Mutating a minibinder against 7,8-dihydroneopterin aldolase from Pelagibaculum spongiae

Target sequence: MSDTVFIHDLQFPAIIGIMDHERLQRQTVSMDIEFTTDISKAAASGNIEDTVSYAEVAERVTELAQNGEYLLVESLAEDSAQLILQSYSAIEQVTIKVAKPDILPNAGAVGVKIERRR

Starting binder, the first template: NVEGLSKEERRRIAAEGLRRLIERAERYIREGRASRRNRRRLRKAIKRVLAEYVVQAFGLEAYYSLMSILASSVYNTWEEFIEVLRRIIEILER

Co-folded model of the target and the binder:
Amino acid sequence: MSDTVFIHDLQFPAIIGIMDHERLQRQTVSMDIEFTTDISKAAASGNIEDTVSYAEVAERVTELAQNGEYLLVESLAEDSAQLILQSYSAIEQVTIKVAKPDILPNAGAVGVKIERRR
Amino acid sequence: NVEGLSKEERRRIAAEGLRRLIERAERYIREGRASRRNRRRLRKAIKRVLAEYVVQAFGLEAYYSLMSILASSVYNTWEEFIEVLRRIIEILER
Repeated sequence: MSDTVFIHDLQFPAIIGIMDHERLQRQTVSMDIEFTTDISKAAASGNIEDTVSYAEVAERVTELAQNGEYLLVESLAEDSAQLILQSYSAIEQVTIKVAKPDILPNAGAVGVKIERRR
Repeated sequence: NVEGLSKEERRRIAAEGLRRLIERAERYIREGRASRRNRRRLRKAIKRVLAEYVVQAFGLEAYYSLMSILASSVYNTWEEFIEVLRRIIEILER
């Protein structure tokens, strides 16, 4: 099964990073989340309960990031992946990108992209 | 080319650049194009203005402070987003 659900360009303010100003000031965090799941049951039934709620995933990952005050983007990415895999048994694989678009004035963004599977 | 400009000139040019971006935001609202995608494009353009003129004139700490103010606007209405830009302009002109 190779169907994917995605959340692109999820943005929110958070404390993240090791630099002095990063510990004191919120910056924009940008995340992309993709996960593999079987969508055939929901497509056949039309029942919302047969699919993973991408809105719920986005909300929970945002809360995790905003409450966590992470030192490393790698740690936020890892915890987000584990939260998703542990919370939704139908998800077999998740890909997460965490970016800090503001931290380097001359770069569009910096960050990490990870892939995790059950 | 911003090399060779005084701090006062850089401040004025940054403020004027942001005013032009406010005009673009207001145009998006009038034209029914105040979308999340267009807001992200404006935020990138704002970053470029601040990176080009504020970093060299006032250093990275000033840049980070202004970008943190901008980050606070992610959930705001388009009107509130524009007011955040006006606040940044006021800071630049002090």

All structures and changes in binding described here are computed predictions, not measurements.

1. K47->M is predicted to diminish binding sharply. On the binder's second helix, K47 hydrogen bonds to the backbone of target loop residues P101, L104 and A107 and packs against P105. Methionine lies against target D102 and P105, but has no amino group to donate to backbone carbonyls, which probably explains the loss. Binder A71 also loses its contact with target T28.

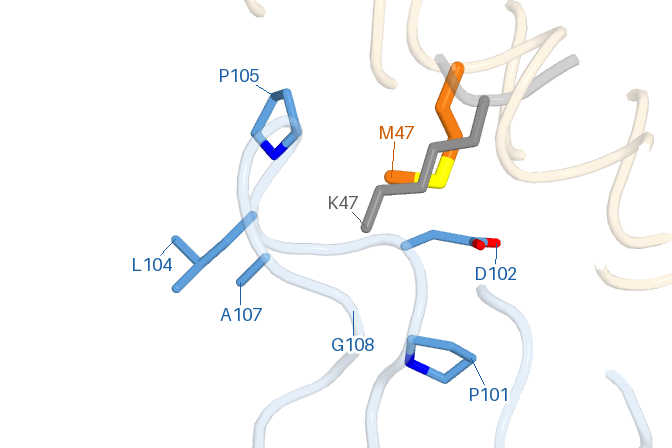
K47->M beside target P101, D102, L104, P105, A107 and G108, with the old side chain gray, the new one orange and target residues blue. These views use one predicted model apiece and draw its polar contacts as dashes; the text follows the consensus of the predictions, so the two can differ.

2. With Y63->M, predicted binding is much weaker. Y63, on the third helix, rests its ring on target P105 and hydrogen bonds to the backbone of D102. Methionine offers neither ring nor hydroxyl, and the mutant cannot be placed reliably on the target, so the tyrosine seems to help anchor the binder.

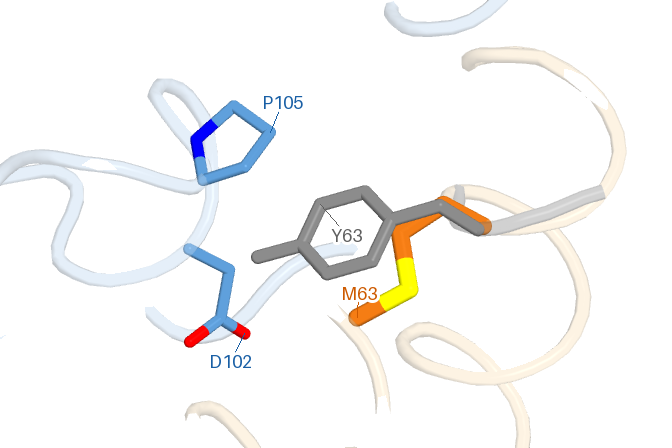
Y63->M overlaid on the template's pose, with target D102 and P105.

3. The double mutant K47->Y, S68->H is predicted to bind far more weakly. It gives up the lysine's loop bonds and replaces a small third-helix serine that touches target Q25 and hydrogen bonds to the R26 backbone. No dependable binding arrangement emerges. Losing K47 could be enough, so the histidine's share is unknown.

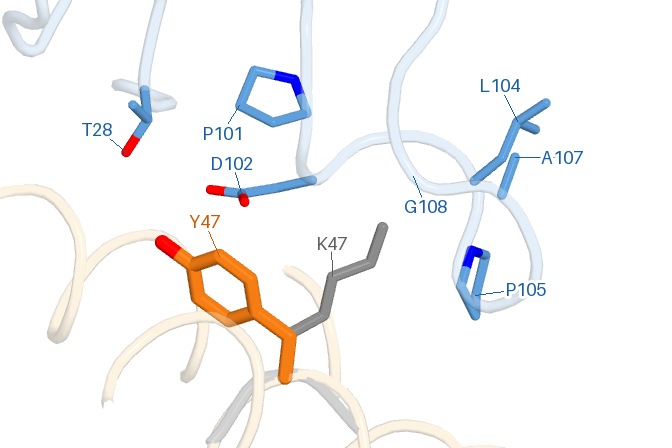
K47->Y overlaid on the template's pose, with target T28, P101, D102, L104, P105, A107 and G108.

4. A51->L weakens predicted binding. The alanine, one turn along from K47, sits against target P105. Leucine keeps that contact and reaches N106 as well, so the contacts alone do not explain the drop.

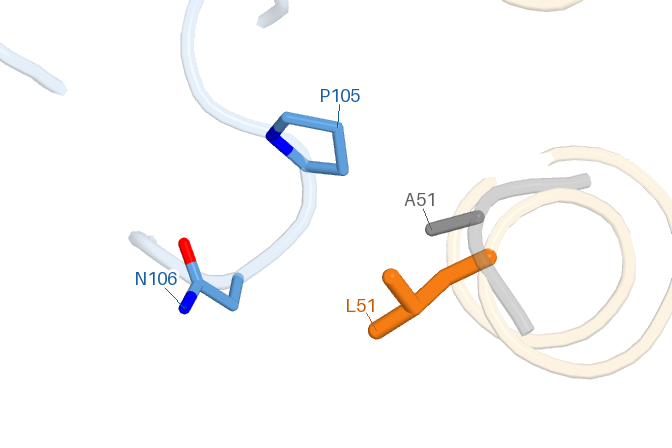
A51->L next to target P105 and N106.

5. For M67->F, the prediction is a large loss of binding. M67 lies against target D102 from the third helix, and with phenylalanine the binder's position becomes uncertain. A flexible chain may fit this spot in a way that a broad, rigid ring cannot.

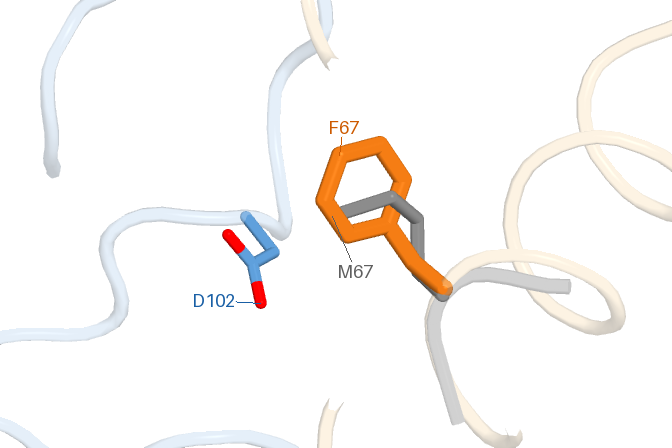
M67->F next to target D102.

6. Together, R36->A and K47->M are predicted to diminish binding greatly. Alanine drops the second helix's hydrogen bond from R36 to the target D9 backbone, while M47 only grazes the loop that lysine held. Binder R43 gains a salt bridge to target D102, and binder K44 a hydrogen bond to the target G108 backbone, but these fail to compensate. Since K47->M is costly alone, this says little about R36.

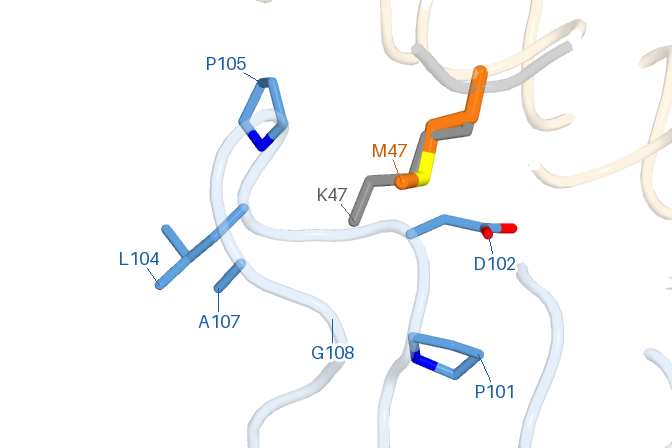
K47->M with target P101, D102, L104, P105, A107 and G108.

7. Y75->F leaves predicted binding about the same. Y75, in the loop after the third helix, packs against target P13, and phenylalanine touches both F12 and P13. The hydroxyl looks dispensable, but the added contact brings no clear benefit, and the template stays as it is.

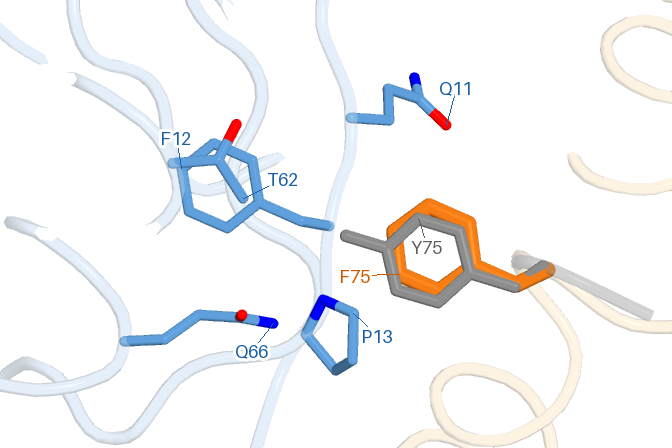
Y75->F near target Q11, F12, P13, T62 and Q66.

8. Predicted binding is far weaker with K47->L and S68->L. Both side chains hydrogen bonded to target backbone, K47 at P101, L104 and A107 and S68 at R26. Leucine side chains cannot do that, and no convincing complex is modelled. Again, the effect at 68 cannot be separated from the loss of lysine.

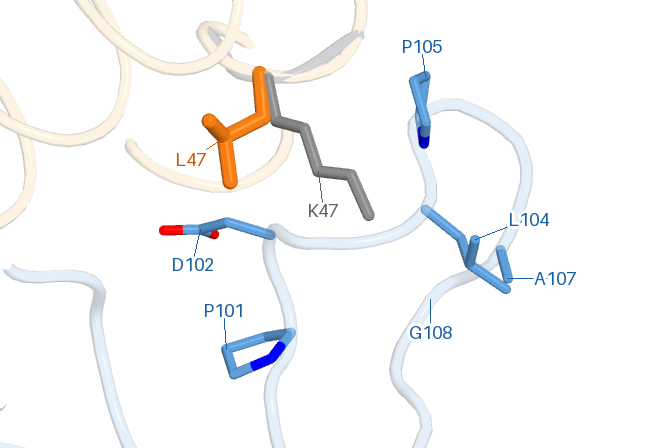
K47->L overlaid on the template's pose, with target P101, D102, L104, P105, A107 and G108.

9. A51->L combined with S65->I is predicted to bind more weakly. L51 again touches target P105 and N106, while third-helix position 65 only brushes target Q25 with either side chain. Binder R43 picks up a salt bridge to target D102, and binder A71 loses target T28. The result resembles A51->L alone, suggesting that the isoleucine matters little.

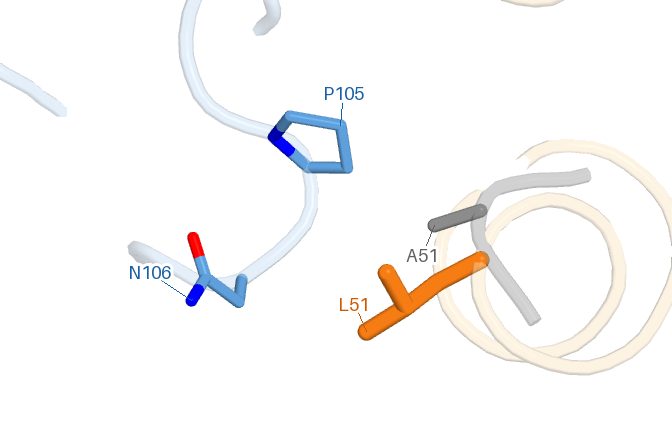
A51->L, from the double mutant, beside target P105 and N106.

10. R20->E with Y75->Q is predicted to boost binding, and this mutant becomes the template. Position 20, on the first helix, has no lasting target contact before or after. Q75 packs against target F12 and P13, where tyrosine touched P13. Phenylalanine reached the same residues without a gain, so contacts do not settle the cause. Either the polar glutamine or the charge reversal at 20 could contribute.

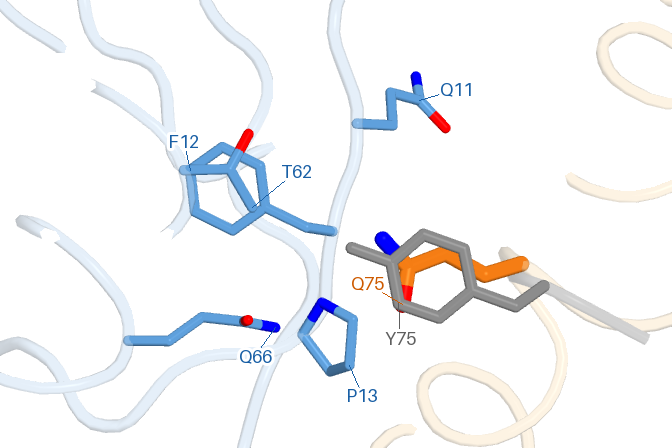
Y75->Q near target Q11, F12, P13, T62 and Q66.

11. The pair A51->I and Y64->K makes predicted binding much weaker, leaving no trustworthy placement. Y64, on the third helix, packs against target H21 and I103 and hydrogen bonds to the I103 backbone. Lysine is probably a poor substitute for that flat ring, though a branched isoleucine beside target P105 may also be at fault.

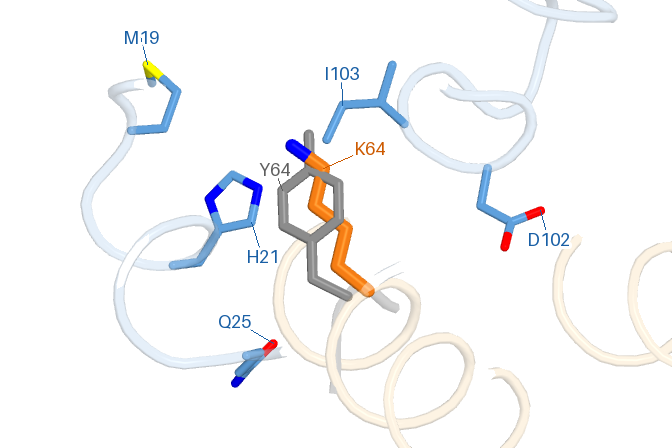
Y64->K with target M19, H21, Q25, D102 and I103.

12. A mutant carrying R43->H and K47->M is predicted to bind far more weakly. In the current template, second-helix R43 only skims target Q11, whereas K47 still grips the target loop's backbone. The complex is too uncertain to assign new contacts, and losing the lysine is the likelier cause.

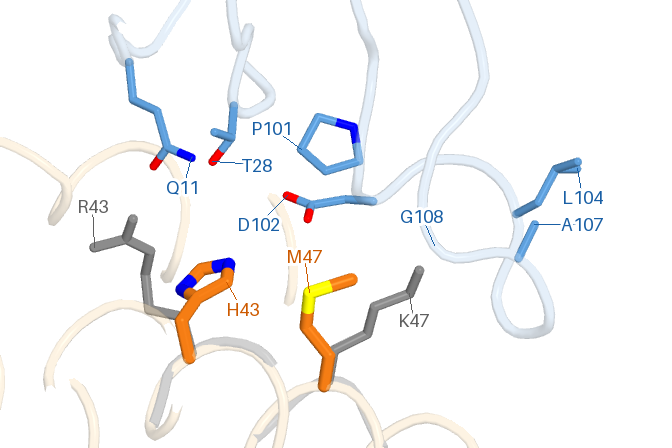
K47->M and R43->H overlaid on the template's pose, with target Q11, T28, P101, D102, L104, A107 and G108.

13. With R43->H alone, predicted binding is stronger, and the mutation joins the template. Histidine exchanges a marginal contact with target Q11 for a hydrogen bond to D102, although binder V74 loses its packing on target P13. The shorter side chain seems well placed to pair with the aspartate. This also points to K47->M as the source of the previous mutant's loss.

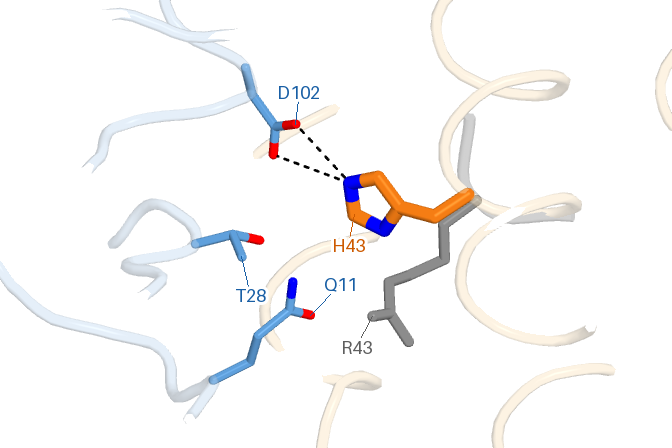
R43->H with target Q11, T28 and D102.

14. R36->T plus Y64->W is predicted to bind more tightly, so both are carried forward. Tryptophan keeps the packing on target H21 and I103 and the hydrogen bond to the I103 backbone, and its larger ring system also reaches M19. T36 gives up the arginine's hydrogen bond and salt bridge with target D9. Binder R40, however, now bonds to the D9 backbone and shifts its packing from D9 to target Q11. The wider aromatic contact is a plausible reason for the gain, but neither mutation is tested alone.

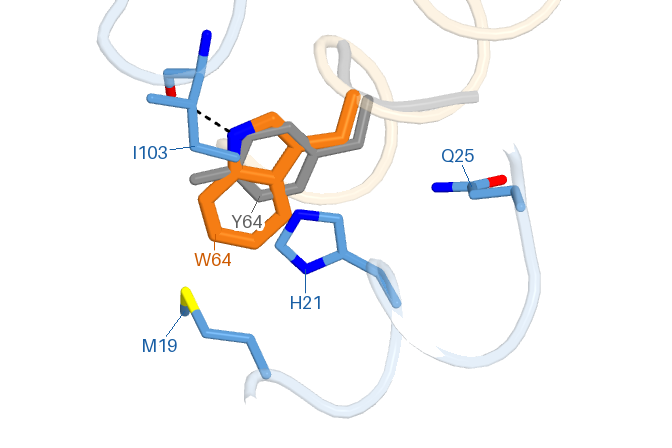
Y64->W with target M19, H21, Q25 and I103.

15. R40->Y and V74->F together are predicted to diminish binding. On the second helix, Y40 still hydrogen bonds to the target D9 backbone and packs against D9 and Q11, but it cannot form the arginine's salt bridge. At the end of the third helix, F74 contacts target Q11 and T28 instead of F12. The lost charge pair may matter, as may the rearranged packing.

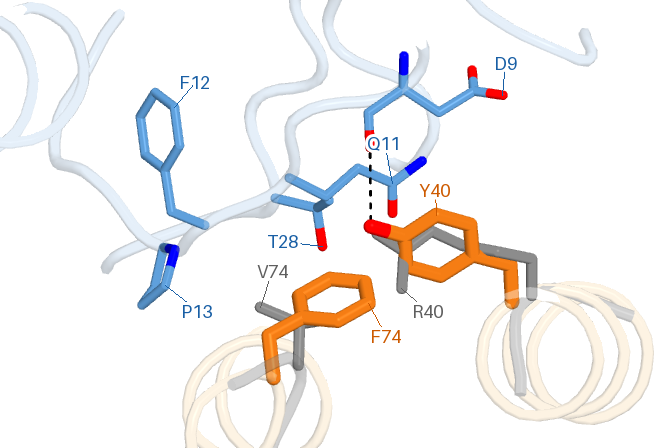
R40->Y and V74->F with target D9, Q11, F12, P13 and T28.

16. Predicted binding is essentially unchanged by A51->R with S65->Q, and the template is kept. R51 reaches target N106 as well as P105, while Q65, like serine, hardly meets target Q25. Arginine makes the same contacts that leucine did, so size alone is unlikely to explain leucine's penalty. A flexible chain with a polar tip may be easier to accommodate.

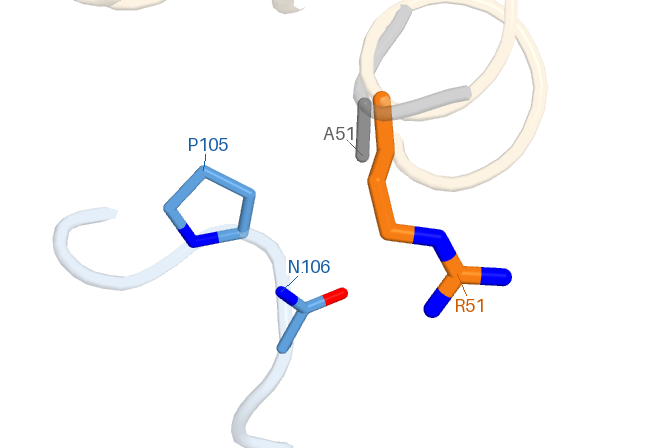
A51->R beside target P105 and N106.

17. With R40->F and A71->G, predicted binding is weaker. F40 packs against target D9 and Q11 but loses the salt bridge and backbone hydrogen bond. Glycine removes the methyl group that rested on target Q27 and T28, leaving only glancing contacts, and may loosen the third helix. New packing of binder H43 on target D102 and binder V74 on target T28 does not make up for this. Either mutation could be responsible.

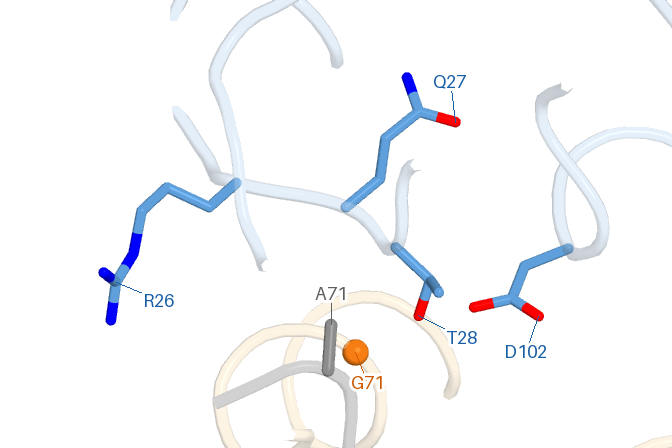
A71->G with target R26, Q27, T28 and D102.

18. V55->I makes no appreciable difference to predicted binding and is not kept. Both side chains pack against target P105 from the second helix, so there appears to be room for the extra carbon but nothing new for it to reach.

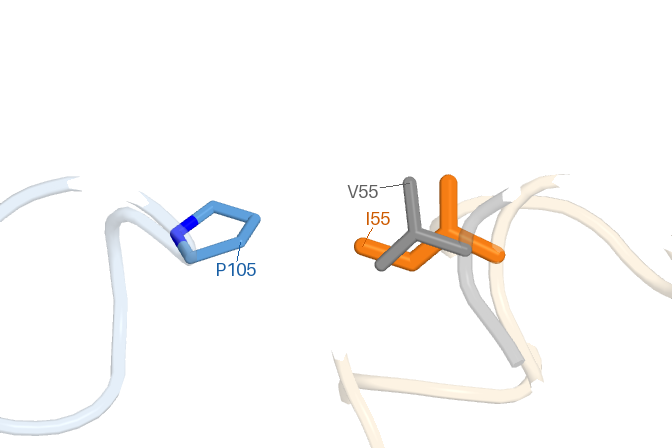
V55->I next to target P105.

19. Y63->H together with W64->N is predicted to diminish binding severely, and the binder's placement becomes unreliable. Y63 held target P105 and the D102 backbone, while W64 covered M19, H21 and I103. The smaller, polar replacements probably cannot span those surfaces, though their separate effects are unknown.

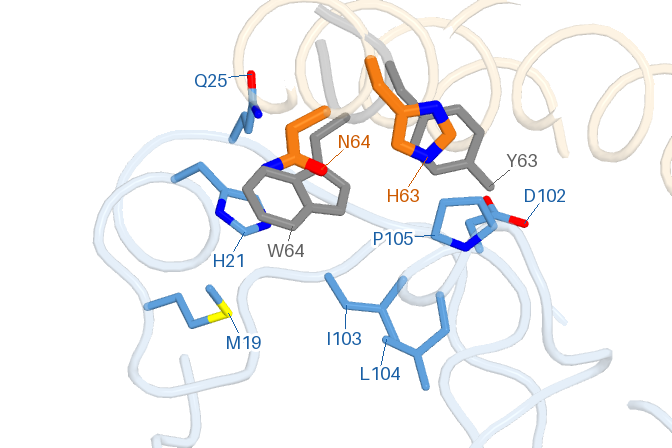
W64->N and Y63->H overlaid on the template's pose, with target M19, H21, Q25, D102, I103, L104 and P105.

The best design overall is mutant 14, which carries R20->E, R36->T, R43->H, Y64->W and Y75->Q. It has a confidently modelled interface and is predicted to bind much more tightly than the starting binder.

Final sequence: NVEGLSKEERRRIAAEGLRELIERAERYIREGRASTRNRRRLHKAIKRVLAEYVVQAFGLEAYWSLMSILASSVQNTWEEFIEVLRRIIEILER

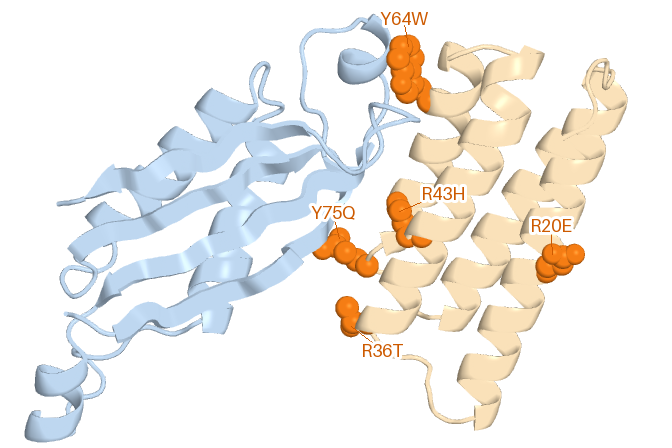
The whole final complex, with the target pale blue, the binder pale orange and side chains that differ from the start as orange spheres.

The predictions favor a binder that grips the target loop from P101 to A107. That means lysine at binder position 47 to bond to its backbone, tyrosine at 63 against P105 and the D102 backbone, and histidine at 43 and flexible methionine at 67 to meet D102. Binder A51, V55 and L60 complete the packing around target P105. Position 64 seems to suit a large aromatic that can also hydrogen bond, with tryptophan extending across target M19, H21 and I103.

On the evidence of double mutants only, the predictions also favor keeping binder R40 paired with target D9, small S68 and A71 against target Q25 to T28, and V74 with Q75 by target F12 and P13. They argue against replacing K47, shrinking the aromatics at 63 and 64, or introducing phenylalanine at 67 or leucine at 51. Above all, avoid trading hydrogen bonds to the target loop's backbone for hydrophobic bulk.